Nanobody mutations against a Flavobacteriia antibiotic biosynthesis monooxygenase

The target is an antibiotic biosynthesis monooxygenase from Flavobacteriia.

Target sequence: MTTKVITRLVHLQITIDRCADFEAFVGPRMGRIAAQPGCLGVRLLHGQPGHYFTVSEWVEEKDLEAYRDSSLFAEIWPTVKPWFAAKAEAWTTTQIPF

Starting nanobody, numbered sequentially along the chain: QVQLQESGGGLVQAGGSLRLSCAASGNISSIYFQGWYRQAPGKEREFVAGITHKGYTTYADSVKGRFTISRDNAKNTVYLQMNSLKPEDTAVYYCAVDLRDDSWDDFDDTYWGQGTQVTVSS

The predicted pose of the binder on its target:
Amino acid sequence: MTTKVITRLVHLQITIDRCADFEAFVGPRMGRIAAQPGCLGVRLLHGQPGHYFTVSEWVEEKDLEAYRDSSLFAEIWPTVKPWFAAKAEAWTTTQIPF
Amino acid sequence: QVQLQESGGGLVQAGGSLRLSCAASGNISSIYFQGWYRQAPGKEREFVAGITHKGYTTYADSVKGRFTISRDNAKNTVYLQMNSLKPEDTAVYYCAVDLRDDSWDDFDDTYWGQGTQVTVSS
Repeated sequence: MTTKVITRLVHLQITIDRCADFEAFVGPRMGRIAAQPGCLGVRLLHGQPGHYFTVSEWVEEKDLEAYRDSSLFAEIWPTVKPWFAAKAEAWTTTQIPF
Repeated sequence: QVQLQESGGGLVQAGGSLRLSCAASGNISSIYFQGWYRQAPGKEREFVAGITHKGYTTYADSVKGRFTISRDNAKNTVYLQMNSLKPEDTAVYYCAVDLRDDSWDDFDDTYWGQGTQVTVSS
């Protein structure tokens, strides 16, 4: 009945020398991600050195797919990819209610 | 497996133009993104320009207004028209393609060309 809200988790490892570049490029663009159709919120998180996470929520899976096909994603992803220290990881999840 | 064939590099005077080509062959059905990166001596590889399967183009700020990417879908070939070249554009230019499978929980695999040298002299 109600479409399930999804949570998209992305883990990126960024080379230490490029972490400042990554934050300076991605940080200002987070608001544009949050403004994508069907986006309910997005956070950029930093863990241990070089480890970053994005946590985003979407009304439904098709909204996430539309973002991944968007000009905004095409602006961001190719730019940051040379800075990866390891292959990016991502998970699409749904909340288990309790 | 994807094979990439780059061409069009060379030596050019500042202010001149070059056109790079990159033809993709092999298992190309999942190509999501095609583009160019460059690496200057002593520097890390950086993004230059790219085009998505839907036709959206994106450019690094350093080349906007001077470089134009285009694609011939029938040949699975992308072109980089480089105008108003500067000595700081000197680098090895690498063609890259990103493949995306049907699982949106997986991230793209990137295939790289061998690189073509572009040298801009003053």

Nothing here comes from experiment: all structures and binding effects are computed predictions.

Variant 1 makes K54->Y in the binder's CDR2, where lysine forms a salt bridge with target D69. The predicted effect on binding is negative. Tyrosine still touches D69 but cannot complement its charge, which probably explains the loss. The starting design remains the incumbent, the best so far and the base for the next variant.

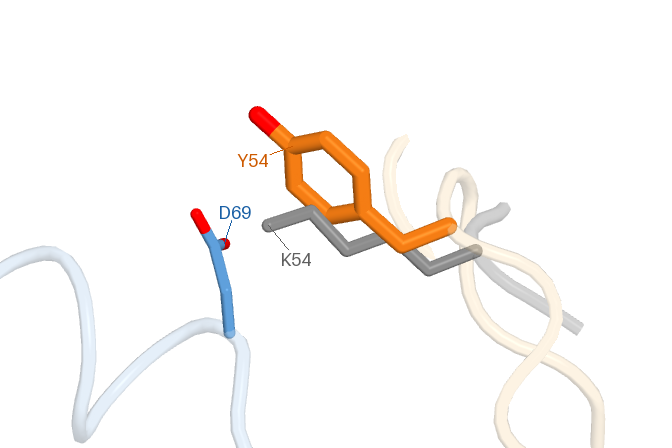
K54->Y beside target D69, with the old side chain gray, the new one orange and target residues blue. These views use one predicted model apiece and draw its polar contacts as dashes; the description keeps to bonds found in a majority of the models.

Variant 2 makes F107->I in CDR3, where phenylalanine rests against target V10, W77, A88 and A90. The computed result is tighter binding, and this becomes the incumbent. Isoleucine exchanges V10 for E89 and keeps the rest, so a compact, branched hydrophobe may fit the target strand better. The gain comes despite binder K54 losing its salt bridge.

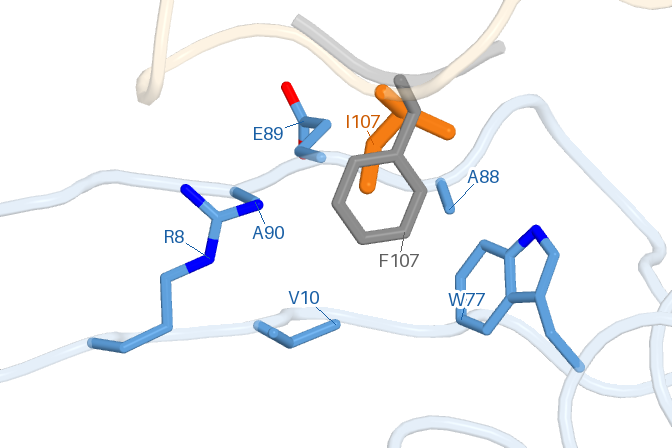
F107->I among target V10, W77 and A88 to A90.

Variant 3 combines F33->I, T52->F, W104->R and I107->L. Binder F33 in CDR1 lies on target P78, T52 and W104 graze target A74 and T92 respectively, and I107 meets target W77 and A88 to A90. Owing to these mutations, the modelled complex weakens greatly. F52 reaches target D69 and A74, R104 pairs with target E61, and L107 keeps isoleucine's partners. I33 nearly loses P78, a possible cost that cannot be separated from the other changes.

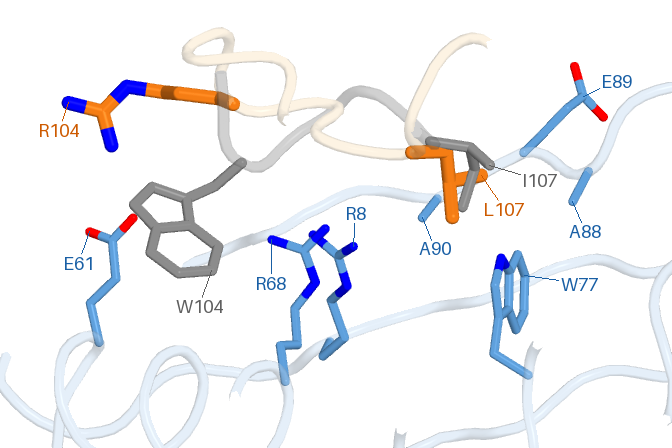
I107->L and W104->R with target E61, W77 and A88 to A90.

Variant 4 pairs K54->Y with W104->H. The lysine touches target D69, and the tryptophan brushes target T92. When you put both into the binder, predicted affinity falls sharply. Y54 stays against D69, H104 finds no lasting partner, and binder Y56 loses target S70. K54->Y is already unfavorable in the starting design, but these small contact changes do not explain so large a drop.

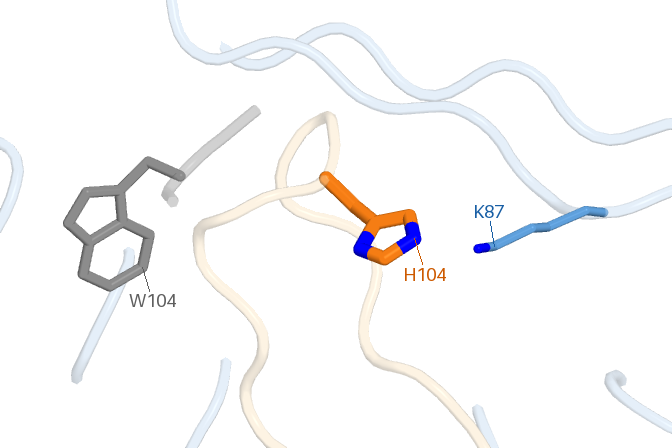
W104->H near target K87, with the old binder laid onto the new pose.

Variant 5 makes Y56->S in CDR2, where the ring covers target S70 and S71. The mutation is predicted to be unfavorable for binding. Serine makes no stable contact, probably because it is too short, and the return of the salt bridge from binder K54 to target D69 does not compensate.

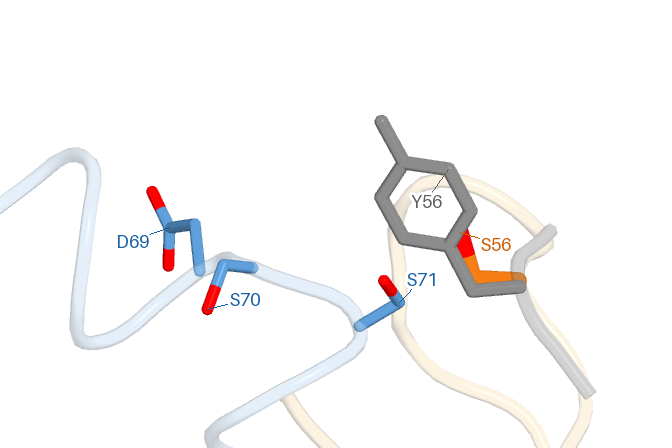
Y56->S beside target D69, S70 and S71.

Variant 6 combines H53->Y, Y56->N, D105->H and D109->V. In that order, the old residues touch target D69, cover S70 and S71, graze R8 and A90, and pair with K87. Calculations indicate that the set strongly disfavors complex formation. H105 hydrogen-bonds to target E89 and W91, but Y53 and V109 lose contact, N56 keeps little, and binder I107 slips off target A88 and A90. These scattered losses likely outweigh the gain.

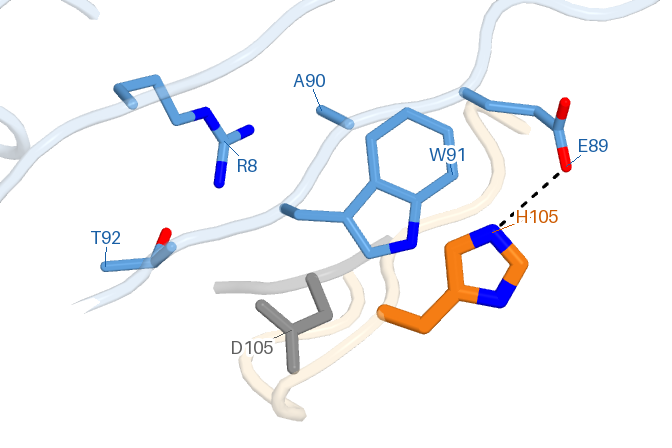
D105->H with target R8 and E89 to T92.

Variant 7 combines Y32->F, R100->Y, D105->E and D109->N. Binder Y32 skims target D69, while R100 forms a salt bridge with it and hydrogen-bonds to the target R68 backbone. D105 grazes target R8 and A90, and D109 pairs with target K87. The predicted effect on binding is negative. F32 gains target F73 and binder D106 takes over K87, but Y100 only brushes D69, and E105 and N109 hold nothing. Losing the arginine's polar contacts may contribute.

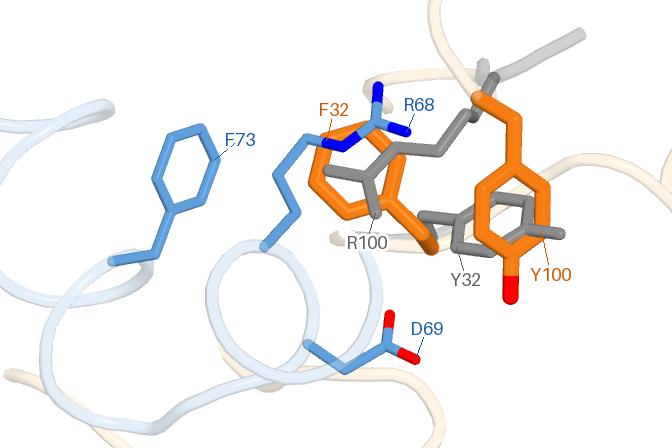
R100->Y and Y32->F with target R68, D69 and F73.

Variant 8 combines Y32->W, D98->I, D105->P and D106->I. Binder D98 forms a salt bridge with target K81, while the others make glancing contacts among target R8, R68, D69 and A90. Computed binding is tighter, and all four mutations join the incumbent. W32 spreads over target F73, A74, W77 and P78, and I98 meets W77, P78 and K81. P105 lies against target E89 and W91, and I106 against K87. Backbone hydrogen bonds now link binder P105 to target A90 and binder I107 to target A88. Covering the nonpolar helix face and pairing along the strand probably both help, though no single mutation can take the credit.

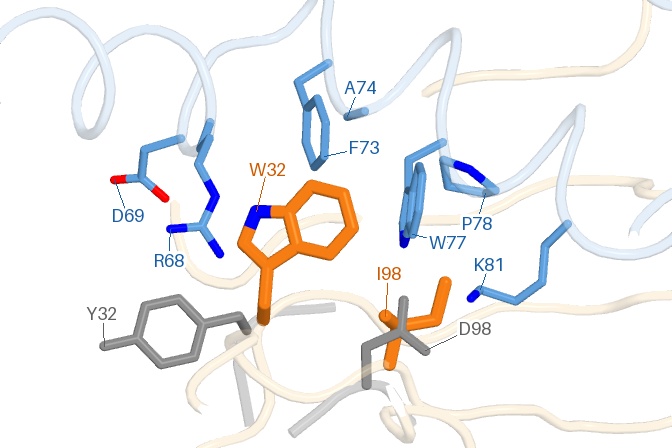
Y32->W and D98->I with target F73, A74, W77, P78 and K81.

Variant 9 pairs I98->L with T110->W. The isoleucine touches target W77, P78 and K81, and the threonine hydrogen-bonds to K81. With these mutations, the modelled complex becomes much weaker. L98 loses W77, while W110 leans on target K81 and P82 without the hydrogen bond. Extra bulk seems a poor substitute for those specific contacts.

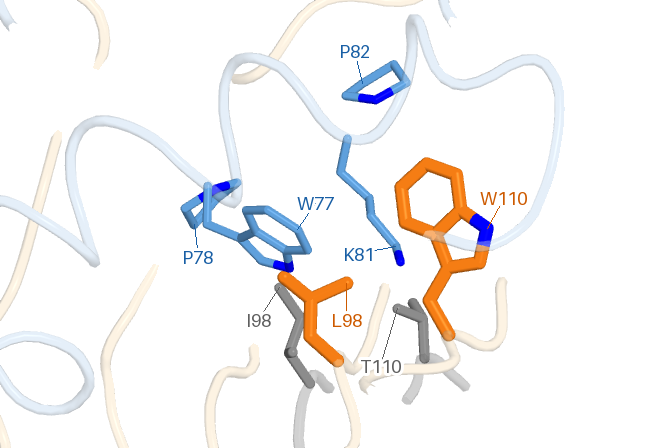
I98->L and T110->W with target W77, P78, K81 and P82.

Variant 10 pairs P105->K with D108->W. The proline sits along target E89 to W91, and the aspartate has no regular partner. When both go into the binder, predicted affinity falls steeply. The binder cannot be placed reliably on the target, so contacts offer no explanation.

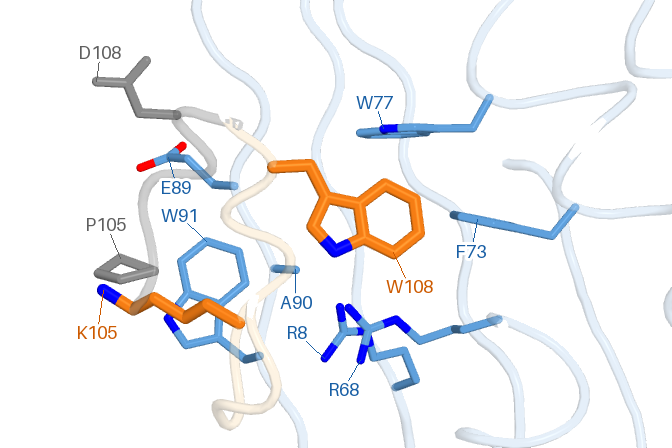
D108->W and P105->K laid onto the earlier design's pose, near target R68, W77 and E89 to W91.

Variant 11 combines T52->V, D101->A, I107->D and D109->N. Binder T52 grazes target A74, D101 is unengaged, I107 touches target W77, A88 and A90, and D109 now pairs with target K81. The set is predicted to be unfavorable for binding. V52 settles on A74 and the A101 backbone bonds to target R68, but D107 only skims the surface, N109 loses the salt bridge, and binder P105 loses its backbone bond. A charge at the largely nonpolar site of residue 107 plausibly loosens the strand pairing.

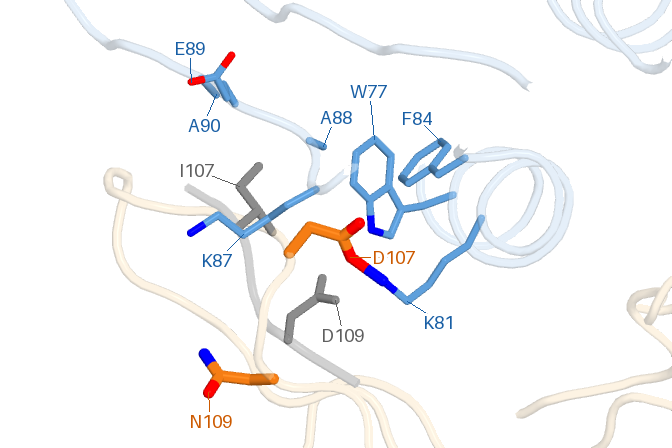
I107->D and D109->N with target W77, K81 and K87 to A90.

Variant 12 makes T110->K, replacing the threonine that hydrogen-bonds to target K81. Calculations indicate that this strongly disfavors complex formation. Lysine touches K81 without that bond, binder R100 loses its salt bridge to target D69, and I107 loses its packing against target A88. The likely cause is a positive charge replacing a hydrogen-bond acceptor beside a target lysine.

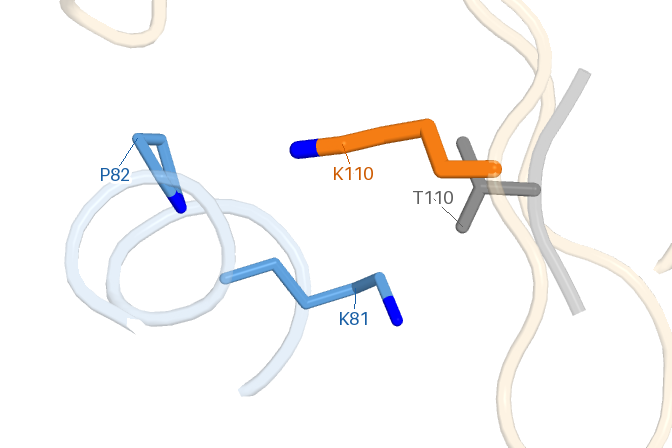
T110->K beside target K81 and P82.

Variant 13 combines W32->Y, I98->L, R100->L and D108->E. Binder W32 and I98 cover the target helix between F73 and K81, R100 pairs with target D69, and D108 has no steady partner. The predicted effect on binding is strongly negative. E108 gains bonds to target W77, K81 and A88, but Y32 gives up target A74 and P78, and both leucines make only faint contact. Thinner coverage of the helix may outweigh the new polar bonds.

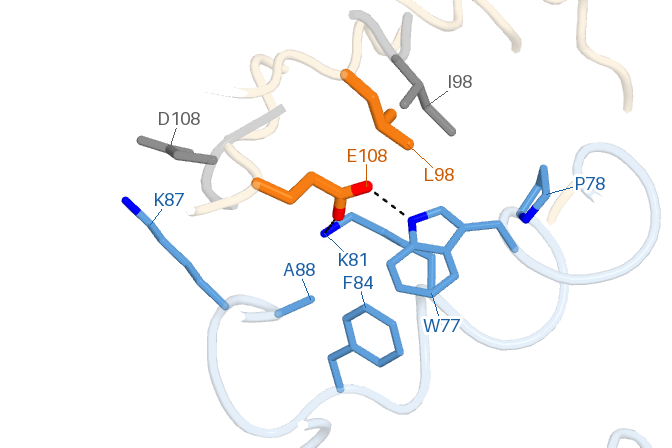
D108->E and I98->L with target W77, P78, K81 and A88.

Variant 14 combines F33->R, H53->Y, Y56->F and D108->N. Binder F33 rests on target P78, H53 hydrogen-bonds to target D69, Y56 covers target S70 and S71, and D108 is unengaged. Computed binding is far weaker. No trustworthy arrangement of the complex emerges, leaving the cause unresolved.

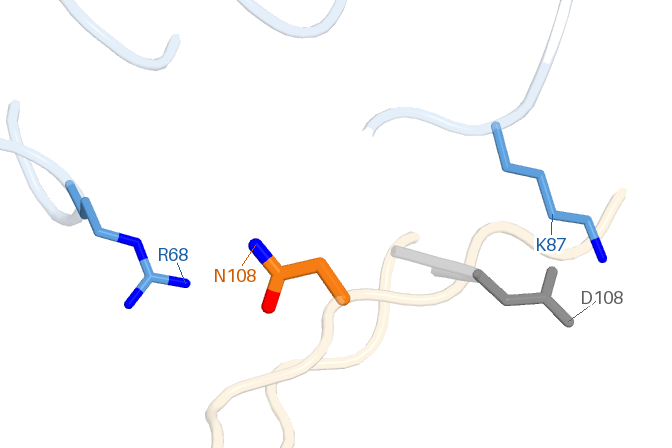
D108->N laid onto the earlier design's pose, near target R68 and K87.

Variant 15 combines Y56->E, R100->G, P105->W and D109->Y. In that order, the old residues cover target S70 and S71, pair with D69, line E89 to W91, and pair with K81. Owing to these mutations, the modelled complex weakens greatly. W105 keeps only W91, the other three retain little or no contact, and the backbone bonds to target A88 and A90 disappear. The damage is probably shared among several sites.

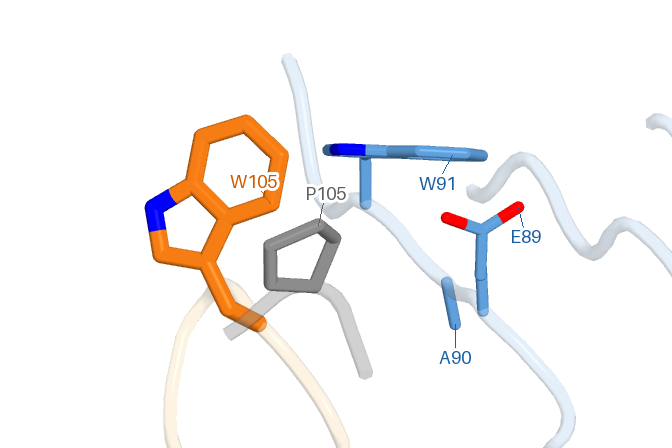
P105->W beside target E89, A90 and W91.

Variant 16 pairs I107->L with D109->E. The isoleucine touches target W77, A88 and A90, and the aspartate pairs with target K81. When you put both into the binder, predicted affinity falls. L107 keeps the same contacts, E109 switches to target K87, and binder D108 picks up K81. The contacts do not account for the decline.

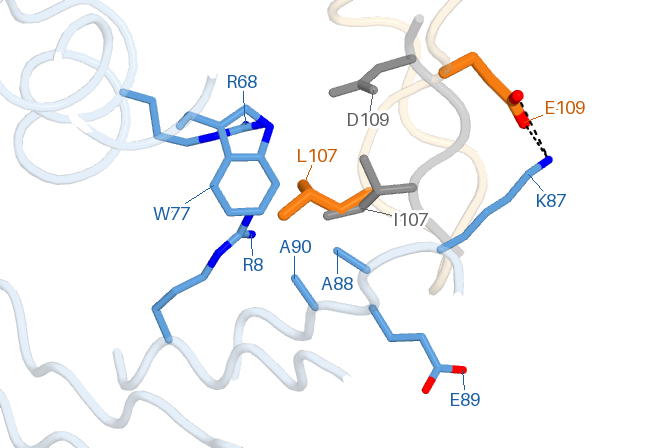
I107->L and D109->E with target W77 and K87 to A90.

Variant 17 pairs L99->K with D101->S, at CDR3 positions with no persistent target contact. The pair is predicted to be favorable for binding and joins the incumbent. Neither new residue engages the target, while binder D108 gains a salt bridge to target K81 and I98 loses target P78. The benefit may be indirect, through loop shape or charge.

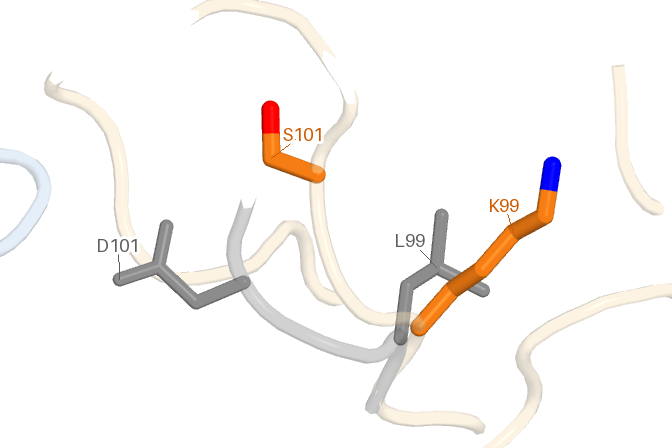
D101->S and L99->K, with the old binder laid onto the new pose and no target residue close enough to draw.

Variant 17 is the best design overall, with a confidently modelled interface and far better predicted binding than the start. It carries Y32->W, D98->I, L99->K, D101->S, D105->P, D106->I and F107->I.

Final sequence: QVQLQESGGGLVQAGGSLRLSCAASGNISSIWFQGWYRQAPGKEREFVAGITHKGYTTYADSVKGRFTISRDNAKNTVYLQMNSLKPEDTAVYYCAVIKRSDSWPIIDDTYWGQGTQVTVSS

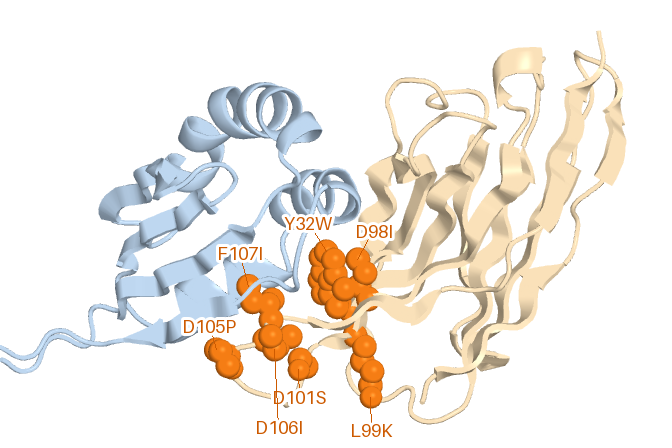
The whole final complex, with the target pale blue, the binder pale orange and mutated side chains as orange spheres.

The predictions favor a binder that covers the target's helical face from F73 to P82 with nonpolar side chains: a large aromatic at 32 and isoleucine at 98, supported by F33 and framework Y37 and F47. Along target K87 to W91, they favor binder P105, I106 and I107, which combine hydrophobic contact with backbone pairing. Among the retained mutations, only F107->I is tested alone.

Around this core, the predictions favor tyrosine at binder 56 over target S70 and S71, and positive side chains at 54 and 100 near target D69. They also favor a small hydrogen-bonding residue at 110, with acidic residues at 108 and 109 facing target K81 and K87. They argue directly against tyrosine at 54, serine at 56 and lysine at 110. Less certainly, since these appear only in combinations, they argue against leucine at 98 or 107, a charge at 107, bulk at 110, and replacing F33 or P105.